User: The target is a cystatin domain-containing protein from Flavobacteriales, possibly one domain of it: MSNETVSKQNTIVGGWTAYGPLTTSDRIVFDEATKNGQILGVDYTPEEVSTQVVAGMNYRFLCTAKPVAPQPIQFKAIVEIYKSLEGSLHVTGIQRL

The starting binder is a nanobody, numbered sequentially along its chain: QVQLQESGGGLVQAGGSLRLSCAASGSISSIDLIGWYRQAPGKEREFVAGISSRGKTLYADSVKGRFTISRDNDTVYLQMNSLKPEDTAVYYCAAIELDRSRPGAYYAYWGQGTQVTVSS

Folding the sequences together gives this model.
Amino acid sequence: MSNETVSKQNTIVGGWTAYGPLTTSDRIVFDEATKNGQILGVDYTPEEVSTQVVAGMNYRFLCTAKPVAPQPIQFKAIVEIYKSLEGSLHVTGIQRL
Amino acid sequence: QVQLQESGGGLVQAGGSLRLSCAASGSISSIDLIGWYRQAPGKEREFVAGISSRGKTLYADSVKGRFTISRDNDTVYLQMNSLKPEDTAVYYCAAIELDRSRPGAYYAYWGQGTQVTVSS
């Protein structure tokens, strides 16, 4: 059964910080969640981050992405990460720009 | 299924104190965090303070040392000391339920908001 009875209240719209430079702790989160930015044959270098407190923290890292290939074409992407209150890290999405 | 009722807002002089209350009712056993967000005119809604179901407290840097969040059963309190004019905002209570099937996904329940005005 889909739980659509709470859909109008289900998403916090807003509560994200403006994108800005990574702190040391933000960089640690990124590096540990993504194995130093390497996801499925692409090297992601984070440039900026925006965060949102939930129960834990959601992160959006604005990255330069470089496929591991002989003649790579760079692109921009957002790497999304969730850090739980217990400290567990999860890559929750990658949005190519 | 979660209802939130805020109270305790008002007008206060700079340096003063207010205590906000958020009474939660309904299906609250699944709530992972109850907290406060605020929105000043022309600004984005921002996190202020939260308390998890396990009692962990979280604070925005702008309020650390001045605000204290606490919980007594189904009521969450925000003690606001040393208030400044920049604390003027509508304060919203929120209850956050994590979607266990998808890390980082959540449902949010909002109160109606209570106005806090800090005069110089």
């Amino acid at each position: 059964m889909s739980n659509e009875t709470v859909s109008k209240q289900n998403t916090i719209v807003g509560g994200w910080t403006a994108y800005g430079p990574l702190t040391t702790s933000d960089r640690i989160v990124f590096d540990e969640a993504t194995k130093n930015g390497q996801i499925l044959g692409v090297d992601y270098t984070p440039e900026e981050v925006s965060t949102q407190v939930v129960a834990g923290m959601n992160y959006r890292f604005l990255c330069t992405a470089k496929p591991v290939a002989p003649q790579p074409i760079q692109f921009k992407a957002i790497v999304e990460i969730y850090k739980s209150l217990e400290g567990s890290l999860h890559v929750t999405g990658i949005q190519r720009l | 299924q979660v209802q939130l009722q805020e109270s305790g807002g008002g007008l206060v002089q700079a340096g003063g104190s207010l205590r906000l209350s958020c009474a939660a009712s309904g299906s609250i056993s699944s709530i992972d965090l109850i907290g406060w967000y605020r929105q000043a005119p022309g600004k984005e809604r921002e996190f202020v303070a939260g308390i998890s179901s396990r009692g962990k407290t979280l604070y925005a840097d702008s309020v650390k040392g001045r605000f204290t969040i606490s919980r007594d059963n189904d009521t969450v309190y925000l003690q606001m000391n040393s208030l400044k004019p920049e604390d003027t905002a509508v304060y919203y209570c929120a209850a956050i339920e994590l979607d266990r099937s998808r890390p980082g996904a959540y449902y949010a329940y909002w109160g109606q908001g209570t106005q806090v005005t800090v005069s110089s």

Expert: All structures and binding effects here are a model's predictions, presumably sensible but not measured.

User: What does p.Tyr106Arg do in the binder's CDR3?

Expert: It is predicted to be strongly deleterious. Tyr106 lies against target Ile12, Gln52 and Val54 and hydrogen-bonds to Gln52, whereas the mutant cannot be placed reliably. A charge may be unwelcome beside those hydrophobic side chains.

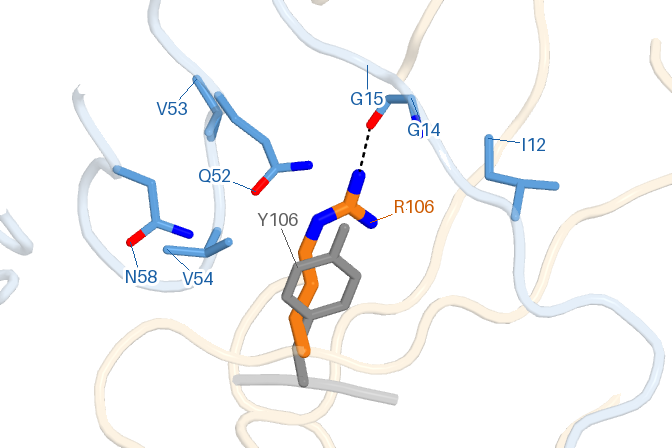
Binder p.Tyr106Arg near target Ile12, Gln52 and Val54, with the old side chain gray, the new one orange and target residues blue. These views use one predicted model apiece and draw its polar contacts as dashes; some don't hold up in repeat predictions, and the text doesn't count them.

User: What about p.Leu33Gln in CDR1, with p.Pro103Phe and p.Tyr107Phe in CDR3?

Expert: Together they are predicted to be strongly deleterious. In the parent, Leu33 contacts target Ala55, Pro103 meets target His90, and Tyr107 rests on target Val6 and Asn10. The mutant's position is uncertain, and no single mutation can be blamed.

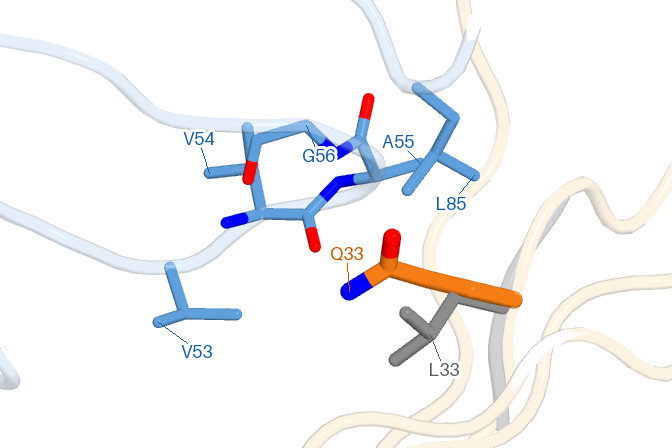
Binder p.Leu33Gln, overlaid on the parent's pose, near target Val54 and Ala55.

User: And p.Ser53Arg in CDR2?

Expert: The prediction is neutral. Neither serine nor arginine here touches the target consistently, which probably explains the tolerance. Nearby binder Lys56 loses contact with target Leu85 at no evident cost.

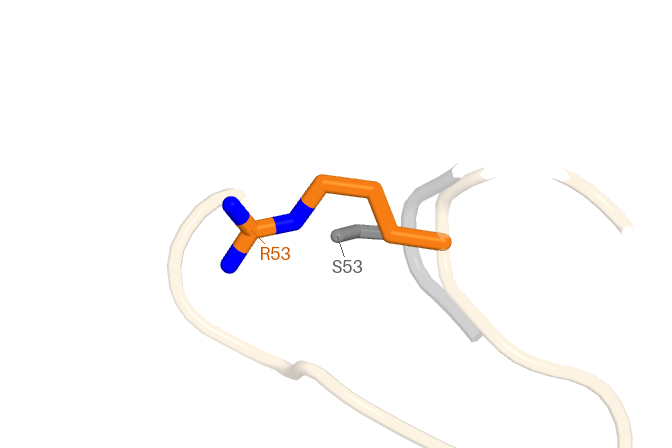
Binder p.Ser53Arg, with no target residue close enough to draw.

User: How does p.Ala108Asp in CDR3 fare?

Expert: It too is predicted to be neutral. Ala108 makes a main-chain hydrogen bond with target Gln9, while aspartate leans on target Thr11 instead. One contact seems to offset the other.

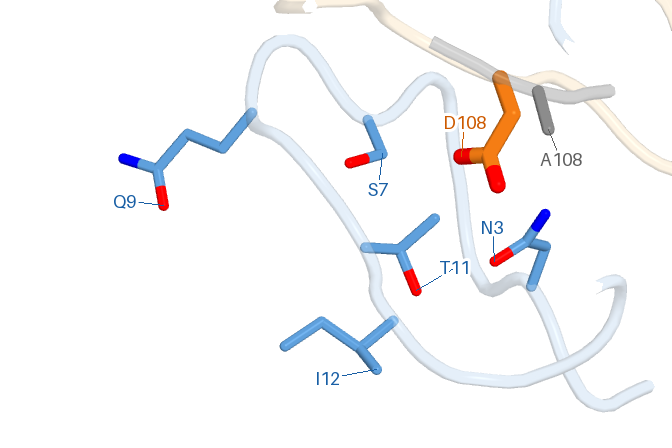
Binder p.Ala108Asp near target Gln9, Thr11 and Ile12.

User: Suppose p.Leu33Ile comes with p.Ile96Thr and p.Tyr106Asn in CDR3?

Expert: A strongly deleterious effect is predicted. Binder Ile96 and Tyr106 both cover target Val54 in the parent, and the mutant has no dependable binding mode. Two smaller polar residues may suit that valine poorly, but the change at binder position 33 could be enough.

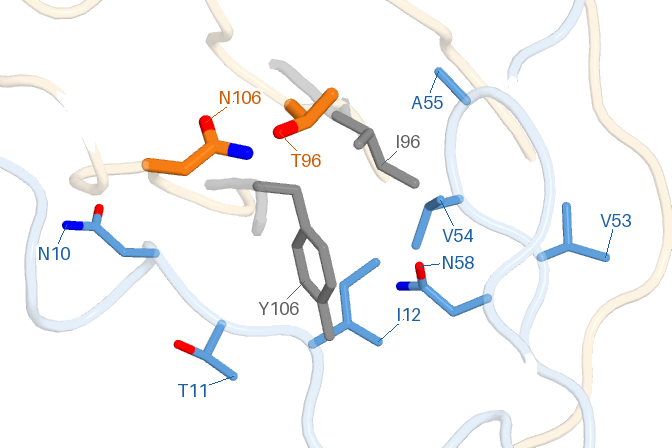
Binder p.Tyr106Asn and p.Ile96Thr, overlaid on the parent's pose, near target Ile12 and Val54.

User: And p.Leu33Ile alone?

Expert: Even alone, it is predicted to be strongly deleterious. Leucine sits against target Ala55, but its isomer yields no trustworthy complex. Isoleucine branches closer to the backbone, so shape probably matters here as well as hydrophobicity.

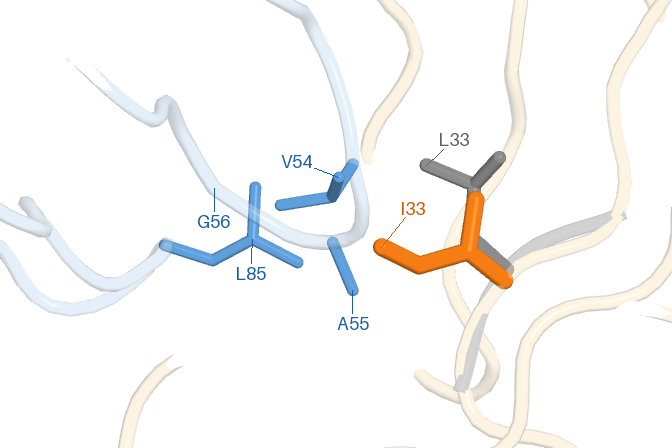
Binder p.Leu33Ile, overlaid on the parent's pose, near target Ala55 and Leu85.

User: What happens with p.Pro103Met, p.Tyr107Ser and p.Ala108Pro?

Expert: This mutant is predicted to be deleterious. The parent's residues reach target His90, Val6, Asn10 and Gln9, but the mutant's placement is doubtful. Moving a proline could reshape CDR3, and Pro108 has no backbone NH to donate, though the three effects cannot be separated.

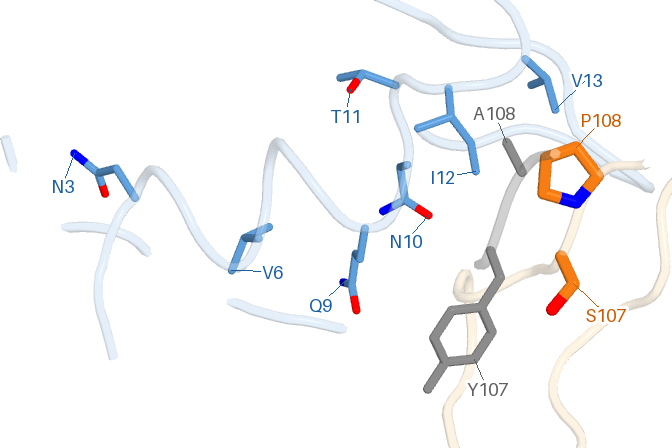
Binder p.Ala108Pro and p.Tyr107Ser near target Val6, Gln9 and Asn10.

User: What about p.Tyr106Phe?

Expert: Removing the hydroxyl is predicted to be neutral. The ring still meets target Gln52 and Val54, while the hydrogen bond to Gln52 and the contact with Ile12 disappear. Both therefore look dispensable.

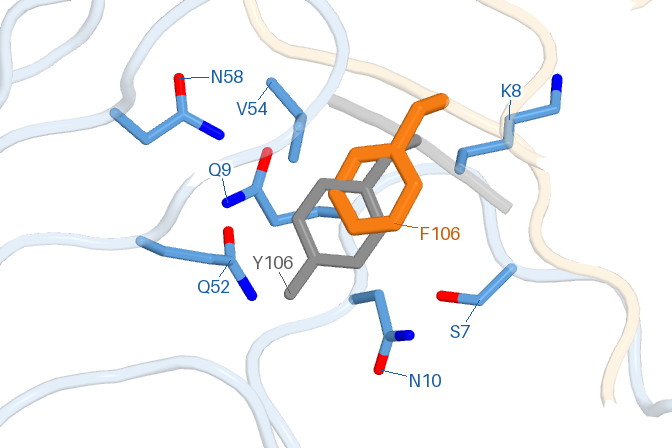
Binder p.Tyr106Phe near target Gln52 and Val54.

User: And p.Ile96Phe?

Expert: The predicted effect is neutral. Phenylalanine contacts target Val54 as isoleucine does, although the binder shifts and its framework Arg45 loses a backbone hydrogen bond with target Gly15. A larger hydrophobic residue apparently fits, without any gain.

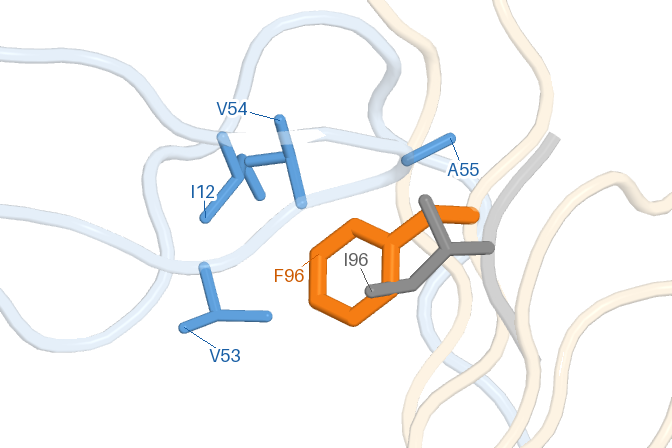
Binder p.Ile96Phe near target Ile12 and Val54.

User: What does p.Tyr106Ala do?

Expert: It is predicted to be beneficial, and this mutant becomes the parent. Alanine gives up target Ile12 and Gln52 and keeps only Val54. Lost contacts do not explain a gain, but a small nonpolar residue may let CDR3 settle more comfortably than either ring does.

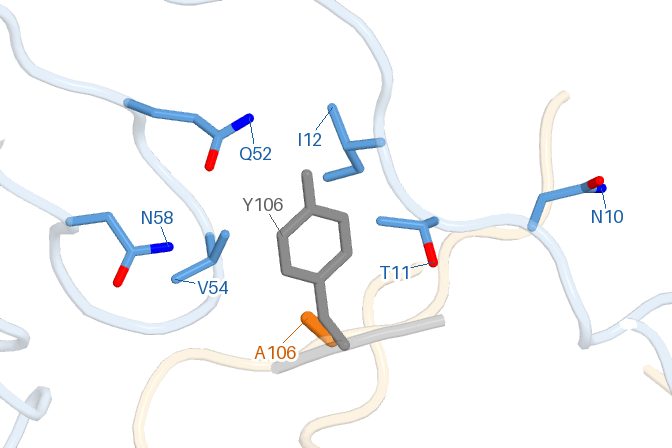
Binder p.Tyr106Ala near target Ile12, Gln52 and Val54.

User: On that parent, how about p.Ala108Leu?

Expert: The prediction is strongly deleterious. Ala108 now only grazes target Ser7, Asn10 and Ile12, and leucine leaves the complex ill-defined. Since aspartate is tolerated in the earlier parent, size alone is an unconvincing cause; hydrophobic bulk or the changed loop may matter.

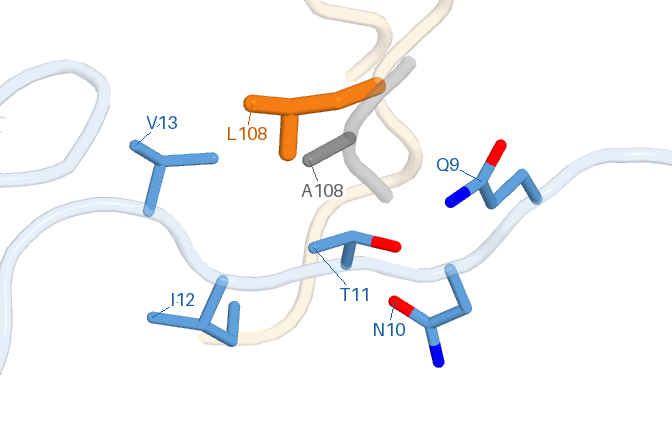
Binder p.Ala108Leu near target Asn10, Thr11 and Ile12.

User: And p.Tyr109Phe, at the end of CDR3?

Expert: This mutation is predicted to be beneficial and is carried forward. Tyrosine lies against target Ser7 and Lys8, whereas phenylalanine just brushes Lys8. Binder Leu58 gains a contact with target Leu85, so the benefit may come from a small adjustment across the interface.

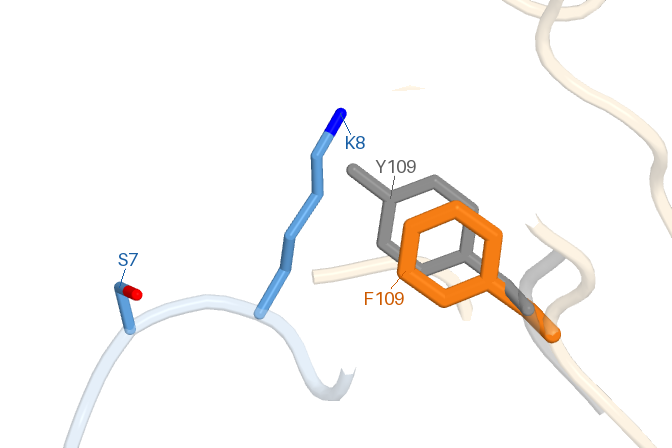
Binder p.Tyr109Phe near target Ser7 and Lys8.

User: What about p.Asp32Ser and p.Leu33Phe in CDR1, plus p.Pro103Tyr?

Expert: The combination is predicted to be strongly deleterious. Ser32, like aspartate, scarcely reaches target Ala55. Phe33 adds target Val53 to its Ala55 contact, Tyr103 adds target Tyr82 to His90, and binder Tyr107 picks up target Gln9. However, binder Ala108 loses the backbone hydrogen bond it now makes with target Thr11. The larger rings may displace CDR3, though no individual cause is isolated.

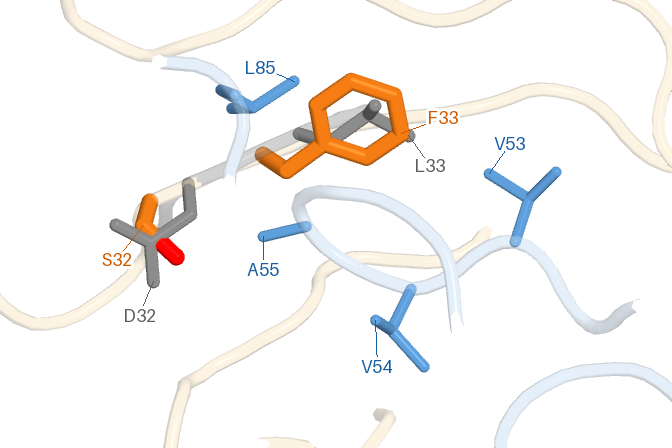
Binder p.Leu33Phe and p.Asp32Ser near target Val53 and Ala55.

User: And p.Ser53Arg with p.Asp99Ser and p.Tyr107Thr in CDR3?

Expert: These are predicted to be beneficial, and all three enter the parent. Binder positions 53 and 99 make no lasting target contact before or after. Tyr107 rests on target Asn10, while threonine only skims target Thr11 and Val13. Binder framework Trp110 now meets target Asn10 and hydrogen-bonds to the backbone of Ile12, and binder Lys56 regains target Leu85. Removing the ring may make room for Trp110, but the credit belongs to the set.

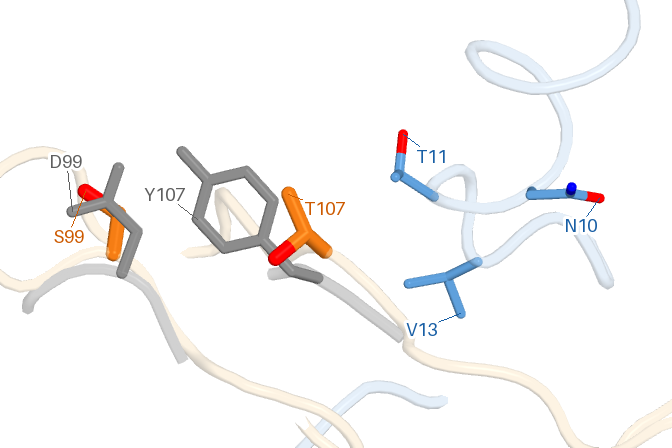
Binder p.Tyr107Thr and p.Asp99Ser near target Asn10, Thr11 and Val13.

User: How does p.Pro103Thr fare?

Expert: It is predicted to be strongly deleterious. Proline sits against target His90, and with threonine no convincing arrangement emerges. The proline ring probably both supplies a contact and restrains the loop.

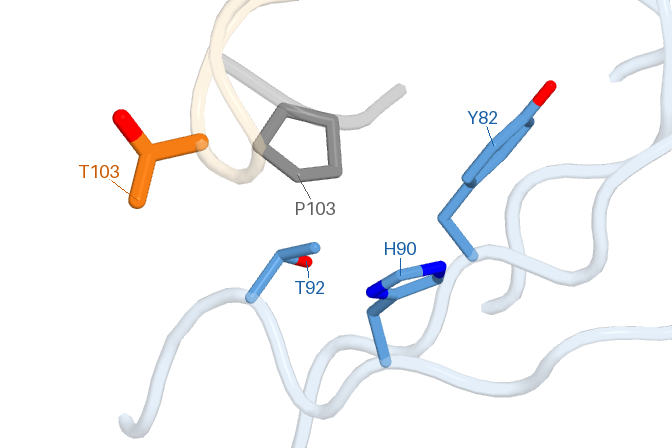
Binder p.Pro103Thr, overlaid on the parent's pose, near target Tyr82, His90 and Thr92.

User: And p.Pro103Ser?

Expert: Again the prediction is strongly deleterious. The proline contact with target His90 gives way to an uncertain complex. Serine lacks threonine's branch yet fares similarly, which points to the loss of proline itself.

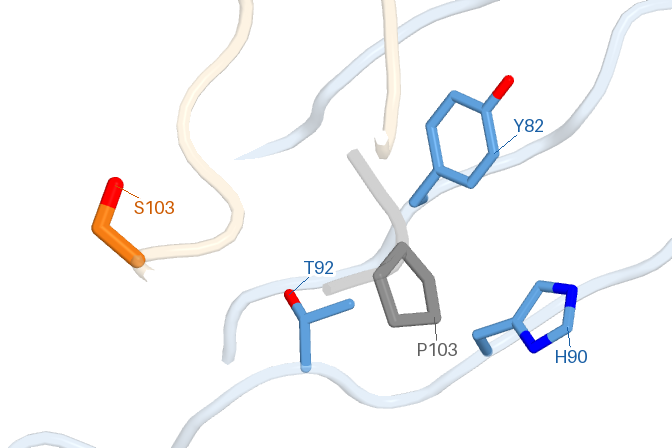
Binder p.Pro103Ser, overlaid on the parent's pose, near target Tyr82, His90 and Thr92.

User: What about p.Leu33Glu?

Expert: Glutamate is predicted to be strongly deleterious. Leucine covers target Ala55, and the mutant finds no reliable placement. A carboxylate is probably a poor partner for that methyl group, and the isoleucine result suggests that leucine's shape also counts.

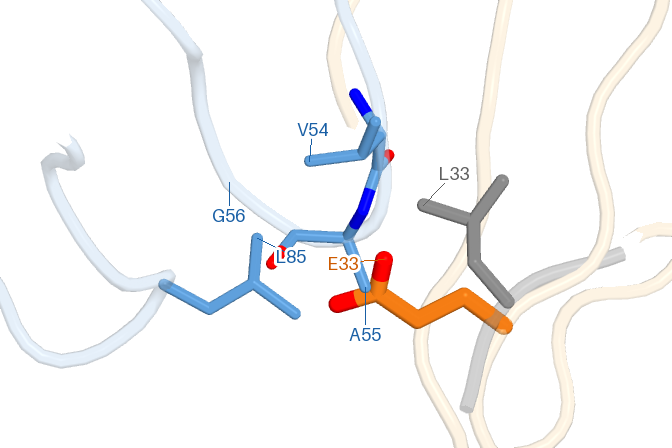
Binder p.Leu33Glu, overlaid on the parent's pose, near target Val54, Ala55 and Leu85.

User: And p.Leu98Asn, p.Pro103Ser and p.Ala108Asn together in CDR3?

Expert: A strongly deleterious outcome is predicted. In the parent, Leu98 covers target Val54 and Ala55, Pro103 meets target His90, and Ala108 touches target Val13 and shares a backbone hydrogen bond with Thr11. The mutant's pose is unresolved. Since p.Pro103Ser is predicted to be so damaging alone, little can be inferred about either asparagine.

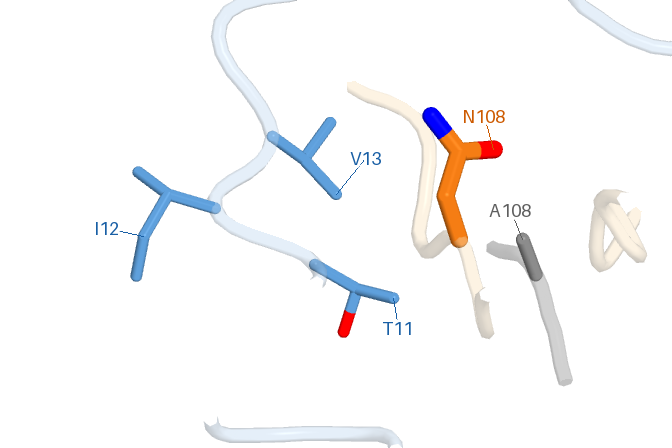
Binder p.Ala108Asn near target Thr11, Ile12 and Val13.

User: Which design is best overall?

Expert: The one carrying p.Ser53Arg, p.Asp99Ser, p.Tyr106Ala, p.Tyr107Thr and p.Tyr109Phe. It is predicted to be far better than the start, with moderate confidence in its interface.

Its sequence is: QVQLQESGGGLVQAGGSLRLSCAASGSISSIDLIGWYRQAPGKEREFVAGISRRGKTLYADSVKGRFTISRDNDTVYLQMNSLKPEDTAVYYCAAIELSRSRPGAATAFWGQGTQVTVSS

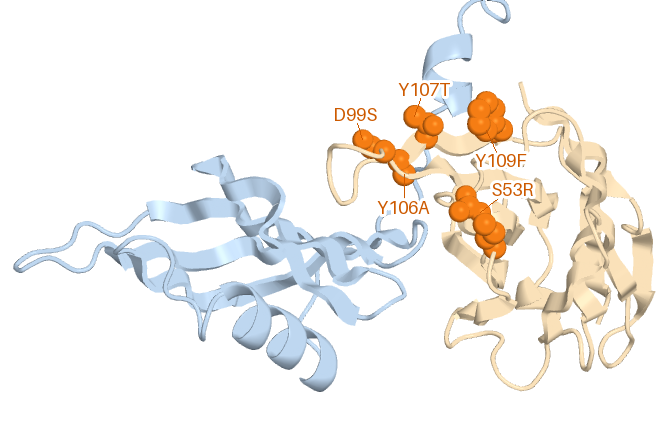
The whole final complex, with the target pale blue, the binder pale orange and side chains that differ from the start as orange spheres.

User: What does this target want from a binder?

Expert: The predictions favor nonpolar cover for target Val13, Val53, Val54 and Ala55, supplied by binder Leu33, Tyr37, Phe47, Ile96, Leu98, Ala106, Ala108 and Trp110. Binder Lys56 and Leu58 flank target Leu85, and binder Pro103 meets target His90.

Much of the modelled hydrogen bonding uses the target's backbone: binder Tyr37 reaches Val53, Lys56 reaches Leu85, Ala108 reaches Thr11, and Trp110 reaches Asn10 and Ile12. The backbone of binder Gly104 also bonds to target Asn58.

In the binder, the predictions favor keeping leucine at 33 and proline at 103, with a hydrophobic residue at 96, a small nonpolar one at 106 and phenylalanine at 109. Threonine at 107 is supported only as part of a set. They disfavor isoleucine or glutamate at 33, serine or threonine at 103, arginine at 106 and leucine at 108. Extra contacts from large side chains do not reliably improve predicted binding here.